Designing a minibinder against an archaeal HTH domain

The surface that the binder covers is built mostly from the target's strands and nearby loops, and it mixes nonpolar side chains with charged ones. The target is an HTH domain-containing protein from Candidatus Thorarchaeota, possibly just one domain of it. All structures and outcomes here come from computer prediction, not measurement, and real binding may differ.

Target: MELDEIKTKTERELRYRRGRSRNYPRFKKLLAKYKEVGEPMSLEDVEKYMGVTHHTLRGYAKDLNMKMIIFTDEEGNRWLAFKEYPK

Starting binder, 94 residues: MADETITQEELLAGGDDPEMAAWVREQGIRLFAEVFRRPGNPEDFEVNVIVILPDGRVKVFTFISEDGDPEDAAVFAIQALKLVRRREEAEAAQ

Structure prediction before any mutation:
Amino acid sequence: MELDEIKTKTERELRYRRGRSRNYPRFKKLLAKYKEVGEPMSLEDVEKYMGVTHHTLRGYAKDLNMKMIIFTDEEGNRWLAFKEYPK
Amino acid sequence: MADETITQEELLAGGDDPEMAAWVREQGIRLFAEVFRRPGNPEDFEVNVIVILPDGRVKVFTFISEDGDPEDAAVFAIQALKLVRRREEAEAAQ
Repeated sequence: MELDEIKTKTERELRYRRGRSRNYPRFKKLLAKYKEVGEPMSLEDVEKYMGVTHHTLRGYAKDLNMKMIIFTDEEGNRWLAFKEYPK
Repeated sequence: MADETITQEELLAGGDDPEMAAWVREQGIRLFAEVFRRPGNPEDFEVNVIVILPDGRVKVFTFISEDGDPEDAAVFAIQALKLVRRREEAEAAQ
């Protein structure tokens, strides 16, 4: 592994940890709202609100034992649904 | 093709949302899901939920599944129906 690759991976990890500290509590609140209301959320709106992509959101959901489902409506808009993983 | 179809009763039972199941039946809405395995990528499935409104309009919602879990199709179907309900209620309020 080249030195530049190691540095790049280290910088990415540090950025991820800082973002997670800010955004993970926000995601927990968003997920709690989803569980209360039970309706799909616009993927684009959630990404804008959270400041992260759906790849990061999926990781947060998995840590909370939730499977994130992304689906597309008839107009091409994308939506989020969540399902609990079995224990 | 060797596609799988998931019936309305399977989707509504798996979705475990009695309010939505009742709403669907009250409205006269029909639905089913189609599952297609992607050629050359046997781990990916395209799941389509087809919603047929009582006036004949058809709405199609799509989910790409990595494992083809039918429980995911049911959860997805319920959420798609909630979008249908939201949009139909908004249209009626105009």

The binder meets the target through its fourth strand, its third helix and the loop between them. Mutations are always in the binder, and each design is compared with its parent, the best design so far.

Design 1 is p.Leu83Trp. Leu83, in the third helix, rests against target Pro40, Phe71 and Trp79. The predicted effect is strongly unfavorable. Tryptophan trades Pro40 for target Asp73, and binder Asp69 and Glu71 lose their salt bridges to target Lys83. The large ring probably crowds the site and displaces the helix.

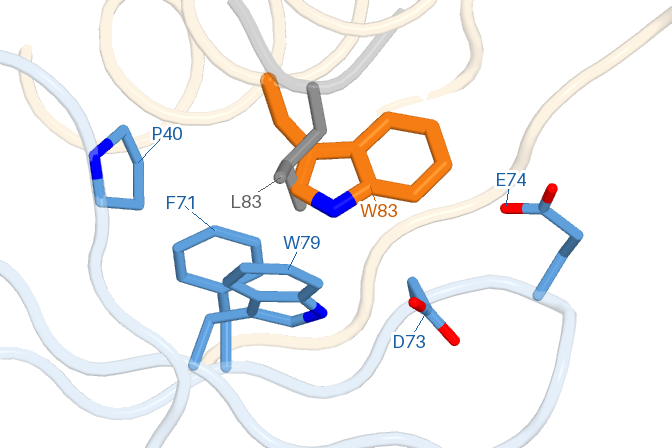
Mutation p.Leu83Trp near target Pro40, Phe71 and Trp79, with the old side chain gray, the new one orange and target residues blue. In every panel, a dashed line is a polar contact in that particular model; a bond that most other predictions lack is treated as absent in the text.

Design 2 combines p.Thr62Asp and p.Lys82Tyr. Thr62, in the strand, shares a backbone hydrogen bond with target Thr72. Lys82, in the helix, hydrogen-bonds to the backbone of target Gly38 and touches Glu39 and Pro40. This binder is predicted to hold the target far more loosely. Asp62 keeps the backbone bond, but Tyr82 loses Gly38. That loss may matter, as may aspartate's poor fit in strands.

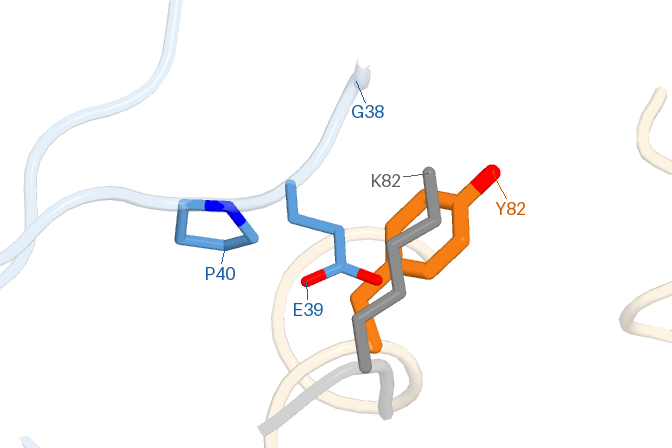
Mutation p.Lys82Tyr beside target Gly38, Glu39 and Pro40.

Design 3 pairs p.Leu83Ile with p.Arg87Ser. Leu83 contacts target Pro40, Phe71 and Trp79, while Arg87, one turn along, forms salt bridges with target Asp73 and Glu74. The prediction is reduced binding. Isoleucine keeps all three neighbors, and serine has no lasting contact. The cost could lie in the lost charge or in isoleucine's branching, which suits a helix less well.

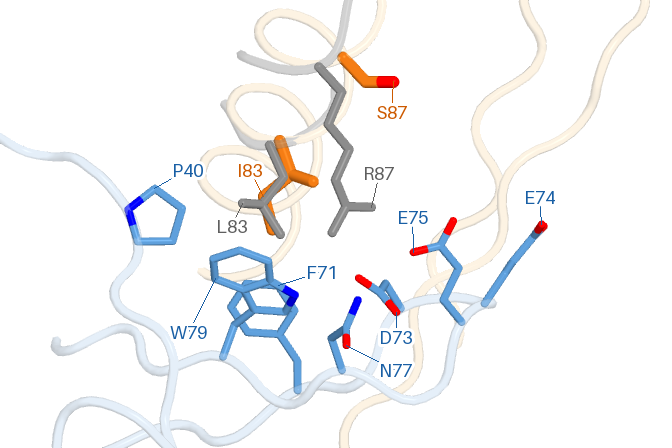
Mutations p.Leu83Ile and p.Arg87Ser near target Pro40, Phe71, Asp73, Glu74 and Trp79.

Design 4 carries p.Lys82Tyr and p.Arg86Tyr. Both original residues grip one target loop: Lys82 bonds to Gly38, and Arg86 to the Glu39 side chain and Pro40 backbone. The computed call is far worse. The model cannot place this binder reliably, so its contacts are unknown. Removing two positive charges beside a glutamate is a plausible cause.

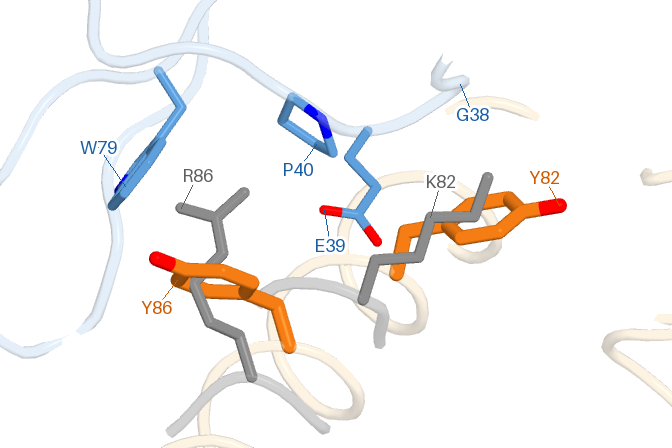
Mutations p.Lys82Tyr and p.Arg86Tyr with target Gly38, Glu39, Pro40 and Trp79.

Design 5 is p.Leu83Phe, replacing the leucine that lies against target Pro40, Phe71 and Trp79. The binder is expected to bind much less tightly. Phenylalanine keeps those partners and adds target Asp73, yet the same salt bridges to target Lys83 disappear as with tryptophan. An aromatic ring seems too bulky here, however many residues it touches.

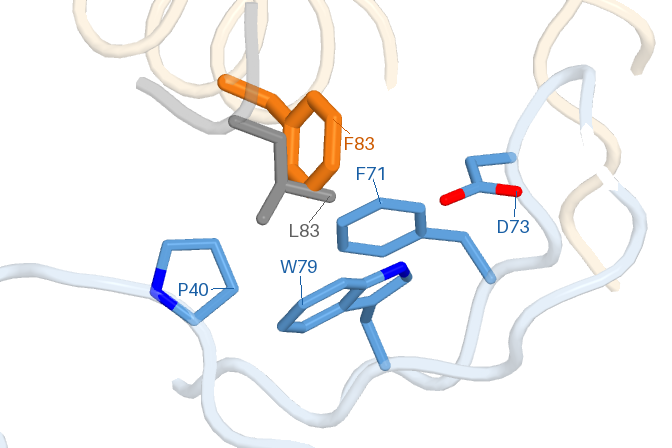
Mutation p.Leu83Phe among target Pro40, Phe71, Asp73 and Trp79.

Design 6 changes neighbors in the helix, p.Val75Phe and p.Phe76Leu. Val75 touches target Ile69 and Lys83, and Phe76 touches target Phe71. The predicted effect is favorable. Phe75 extends to target Ala81 and Phe82 as well, while Leu76 retains Phe71. Fuller nonpolar coverage probably outweighs the loss of a salt bridge and a hydrogen bond nearby, though the two mutations cannot be credited separately. Both pass into the new parent.

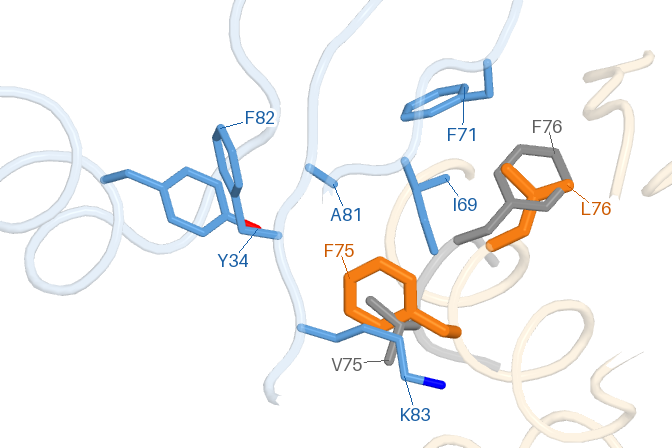
Mutations p.Val75Phe and p.Phe76Leu against target Ile69, Phe71, Ala81, Phe82 and Lys83.

Design 7 has p.Asp72Glu and p.Phe75Met. Asp72, in the helix, pairs with target Lys67 and Lys83, and Phe75 covers target Ile69, Ala81, Phe82 and Lys83. Looser binding is predicted. Glu72 touches Ile69 but keeps only the bridge to Lys67, and Met75 touches only Lys83. Both charge pairing and packing thin out, so either could be responsible.

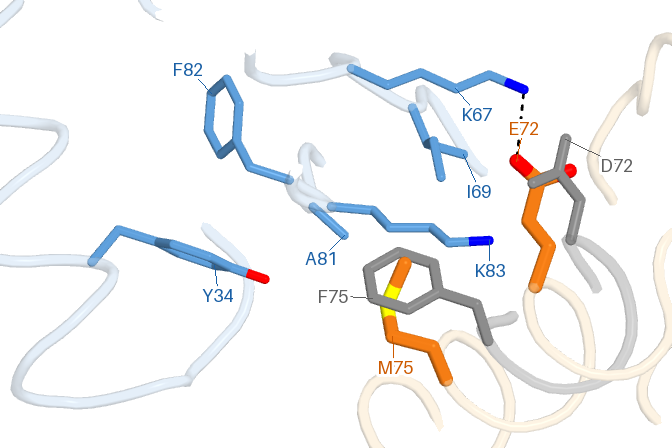
Mutations p.Asp72Glu and p.Phe75Met near target Lys67, Ile69, Ala81, Phe82 and Lys83.

Design 8 is p.Arg86Lys. Arg86 forms a salt bridge with target Glu39 and a hydrogen bond to the Pro40 backbone. The prediction is essentially unchanged binding, and the parent stays. Lysine keeps only the salt bridge, suggesting that the hydrogen bond is dispensable.

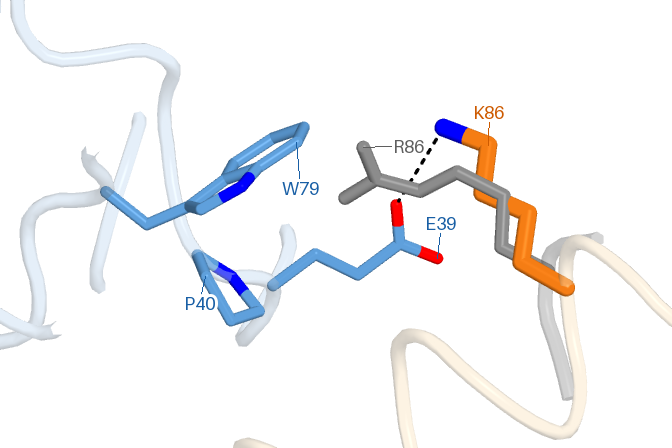
Mutation p.Arg86Lys beside target Glu39 and Pro40.

Design 9 is p.Phe63Trp, in the strand, where Phe63 leans on target Ile69. The computed call is no real difference, so the mutation is not kept. Tryptophan also touches only Ile69; its extra surface apparently finds nothing more to cover.

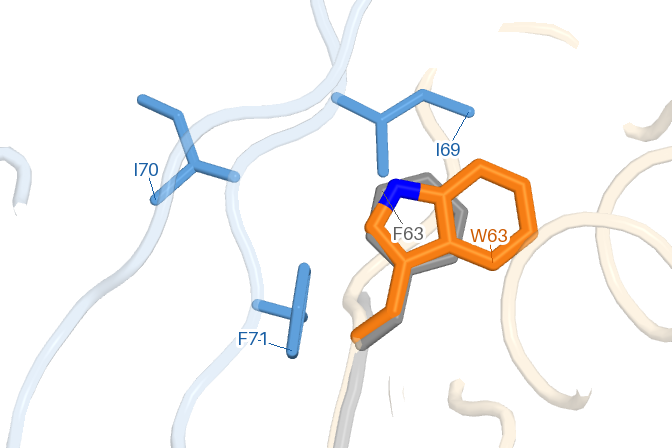
Mutation p.Phe63Trp near target Ile69, Ile70 and Phe71.

Design 10 combines p.Gln8Asn, in the first helix, with p.Val84Gln, in the third. Neither original residue has a lasting target contact. The binder is expected to bind less tightly. The new residues have none either, but the pose shifts: binder Val60 loses its backbone bond to target Glu74, and binder Phe61 leaves target Phe71 and Asp73. The effect is presumably indirect, perhaps through the binder's own packing.

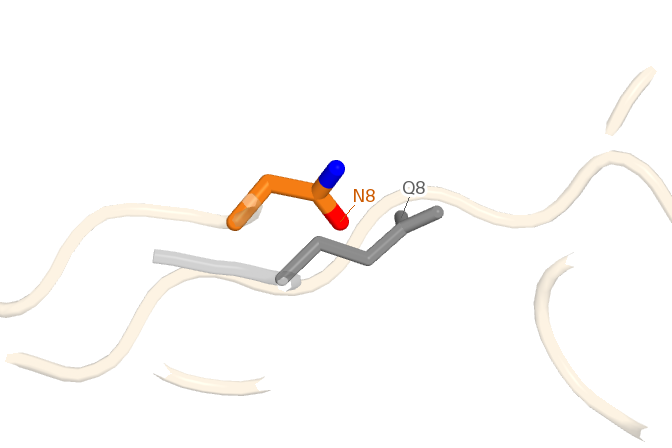
Mutation p.Gln8Asn, with the old binder laid onto the new pose and no target residue close enough to draw.

Design 11 pairs p.Phe61Trp with p.Lys82Gln. Phe61, in the strand, lies against target Phe71 and Asp73, while Lys82 bonds to target Gly38 and touches Pro40. The predicted effect is strongly unfavorable. Trp61 keeps both partners, but Gln82 touches only target Glu39. Losing Gly38 echoes design 2, although the tryptophan's bulk may contribute.

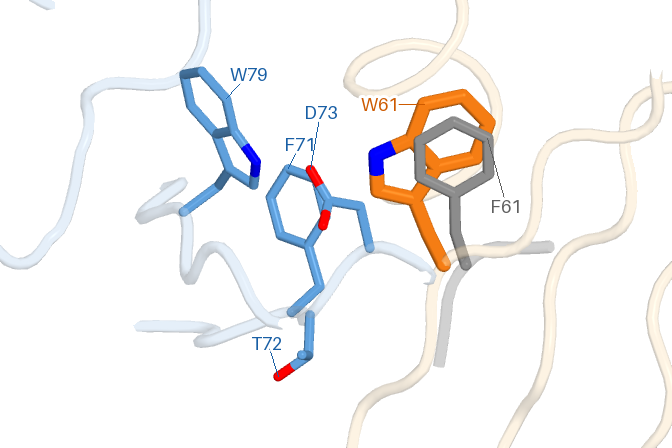
Mutation p.Phe61Trp beside target Phe71, Thr72, Asp73 and Trp79.

Design 12 carries p.Asp69Thr and p.Leu83Phe. Asp69, in the loop, pairs with target Lys83, and Leu83 meets target Pro40, Phe71 and Trp79. Much looser binding is predicted. No trustworthy placement emerges. Phenylalanine alone was very costly in design 5, so this says little about Asp69.

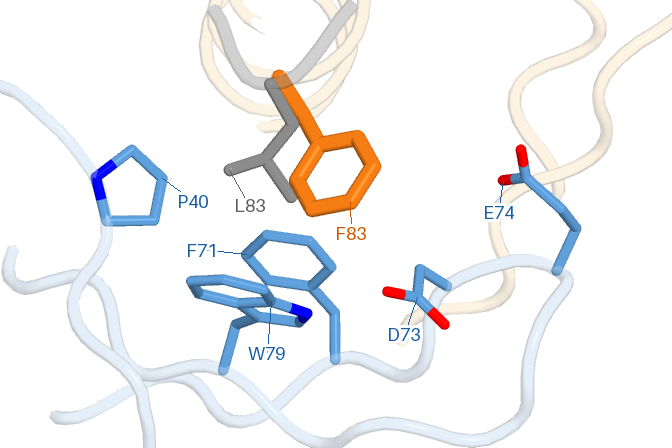
Mutation p.Leu83Phe with target Pro40, Phe71, Asp73 and Trp79.

Design 13 is p.Phe63Met, at the strand position that touches target Ile69. The prediction is enhanced binding. Methionine reaches both Ile69 and target Phe71, although binder Arg86 loses its bond to target Pro40. A flexible nonpolar chain probably settles between these residues better than either ring did. This design becomes the parent.

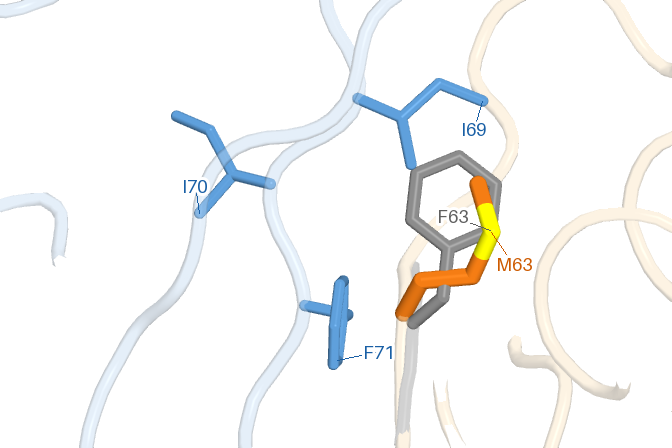
Mutation p.Phe63Met near target Ile69, Ile70 and Phe71.

Design 14 combines p.Thr62Asp and p.Leu83Phe. Thr62 bonds through its backbone to target Thr72, and Leu83 contacts target Pro40, Phe71 and Trp79. The computed call is far worse. The backbone bond survives, but Phe83 touches only target Asp73 and Trp79. The ring again seems not to fit, and any cost of Asp62 cannot be separated out.

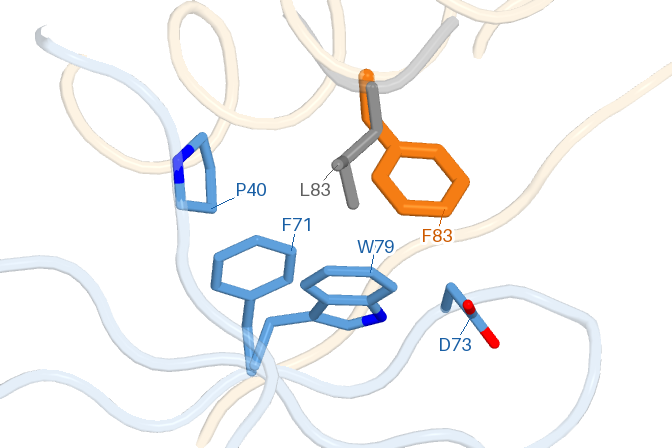
Mutation p.Leu83Phe near target Pro40, Phe71, Asp73 and Trp79.

Design 15 is p.Phe75Gln, replacing the ring that spans target Ile69, Ala81, Phe82 and Lys83. The binder is expected to bind less tightly. Glutamine reaches only Lys83, and binder Asp69 and Asp72 lose their bridges to that lysine. This single mutation suggests that the patch needs a broad nonpolar cover.

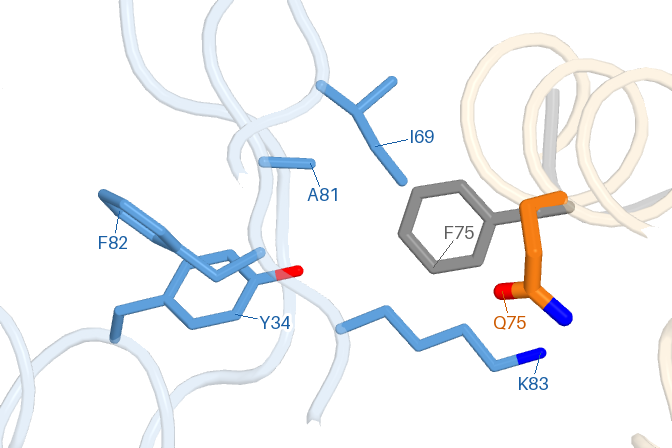
Mutation p.Phe75Gln against target Ile69, Ala81, Phe82 and Lys83.

Design 16 is p.Arg87His. In this parent, Arg87 forms a salt bridge with target Glu74. Almost no effect is predicted, and the parent stays. Histidine makes no lasting contact, while binder Arg86 pairs with target Glu39. The Glu74 bridge seems expendable, which cautions against blaming serine alone in design 3.

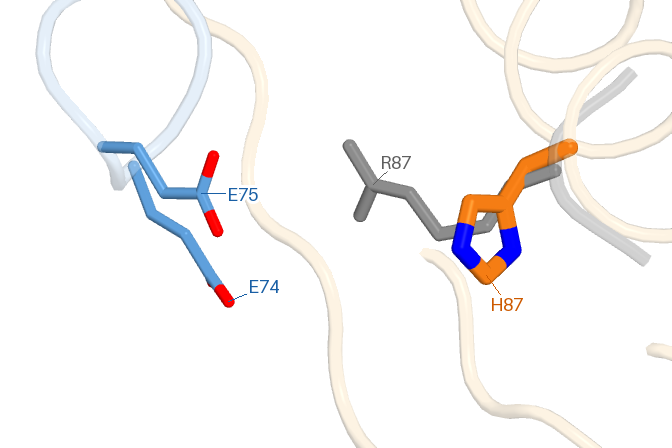
Mutation p.Arg87His beside target Glu74 and Glu75.

Design 17 has p.Phe75Val and p.Gln79Gly. Phe75 covers target Ile69, Ala81, Phe82 and Lys83, and Gln79, a helical turn away, touches target Phe71 and Ala81. Looser binding is predicted. Valine gives up Ala81 and Phe82, and glycine only grazes target Pro40 and Phe71. Both probably leave gaps, and glycine may also destabilize the helix.

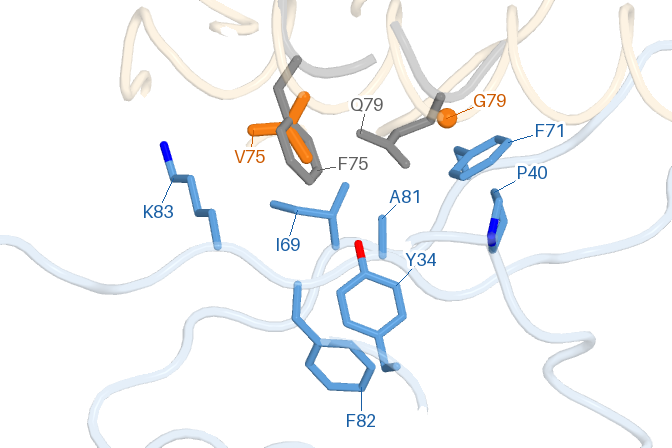
Mutations p.Phe75Val and p.Gln79Gly near target Pro40, Ile69, Phe71, Ala81 and Phe82.

Design 18 makes two strand mutations, p.Lys59Asn and p.Phe61Tyr. Lys59 forms a salt bridge with target Glu74, and Phe61 lies against target Phe71 and Asp73. Predicted binding is about the same, so neither is kept. Asn59 hardly reaches Glu74, while Tyr61 preserves both contacts. Again, a bridge to Glu74 appears to add little.

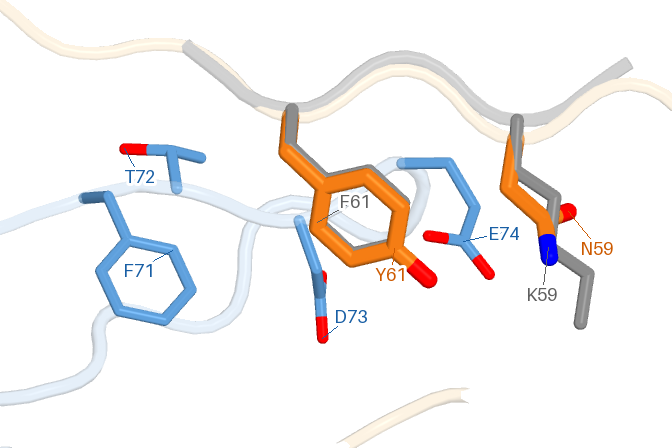
Mutations p.Lys59Asn and p.Phe61Tyr beside target Phe71, Asp73 and Glu74.

The best overall is design 13, carrying p.Phe63Met, p.Val75Phe and p.Phe76Leu. Its interface is modelled with confidence, and it is predicted to bind far better than the starting binder.

Final binder: MADETITQEELLAGGDDPEMAAWVREQGIRLFAEVFRRPGNPEDFEVNVIVILPDGRVKVFTMISEDGDPEDAAFLAIQALKLVRRREEAEAAQ

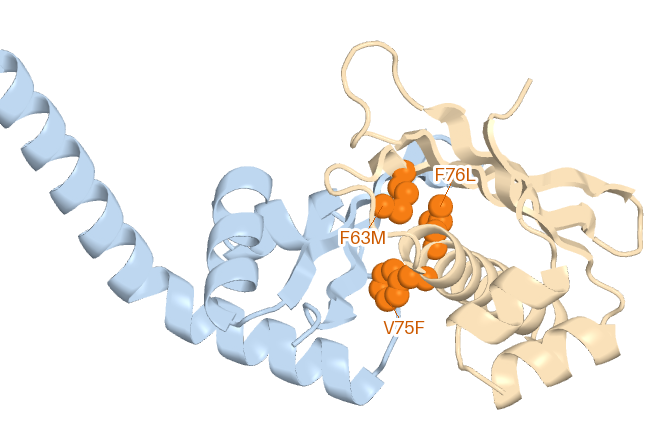
The final complex, with the target pale blue, the binder pale orange and side chains that differ from the start as orange spheres.

The predictions favor a binder that pairs its strand with the backbone of target Thr72 and Glu74 and covers the nonpolar patch around target Ile69, Phe71 and Ala81. Each binder position has its own preferred shape: a broad phenylalanine at 75, accompanied by leucine at 76; flexible methionine at 63; phenylalanine or tyrosine at 61; and leucine at 83, against target Pro40, Phe71 and Trp79.

Around that core, the favored design keeps binder Asp67, Asp69 and Asp72 facing target Lys67 and Lys83, and binder Lys82 bonded to target Gly38, though these are never mutated alone. Lysine serves as well as arginine at binder position 86, and individual salt bridges to target Glu74 look optional. The predictions argue against aromatic rings at binder position 83, smaller or polar residues at 75, replacing Lys82, and assuming that residues without target contacts are free to change.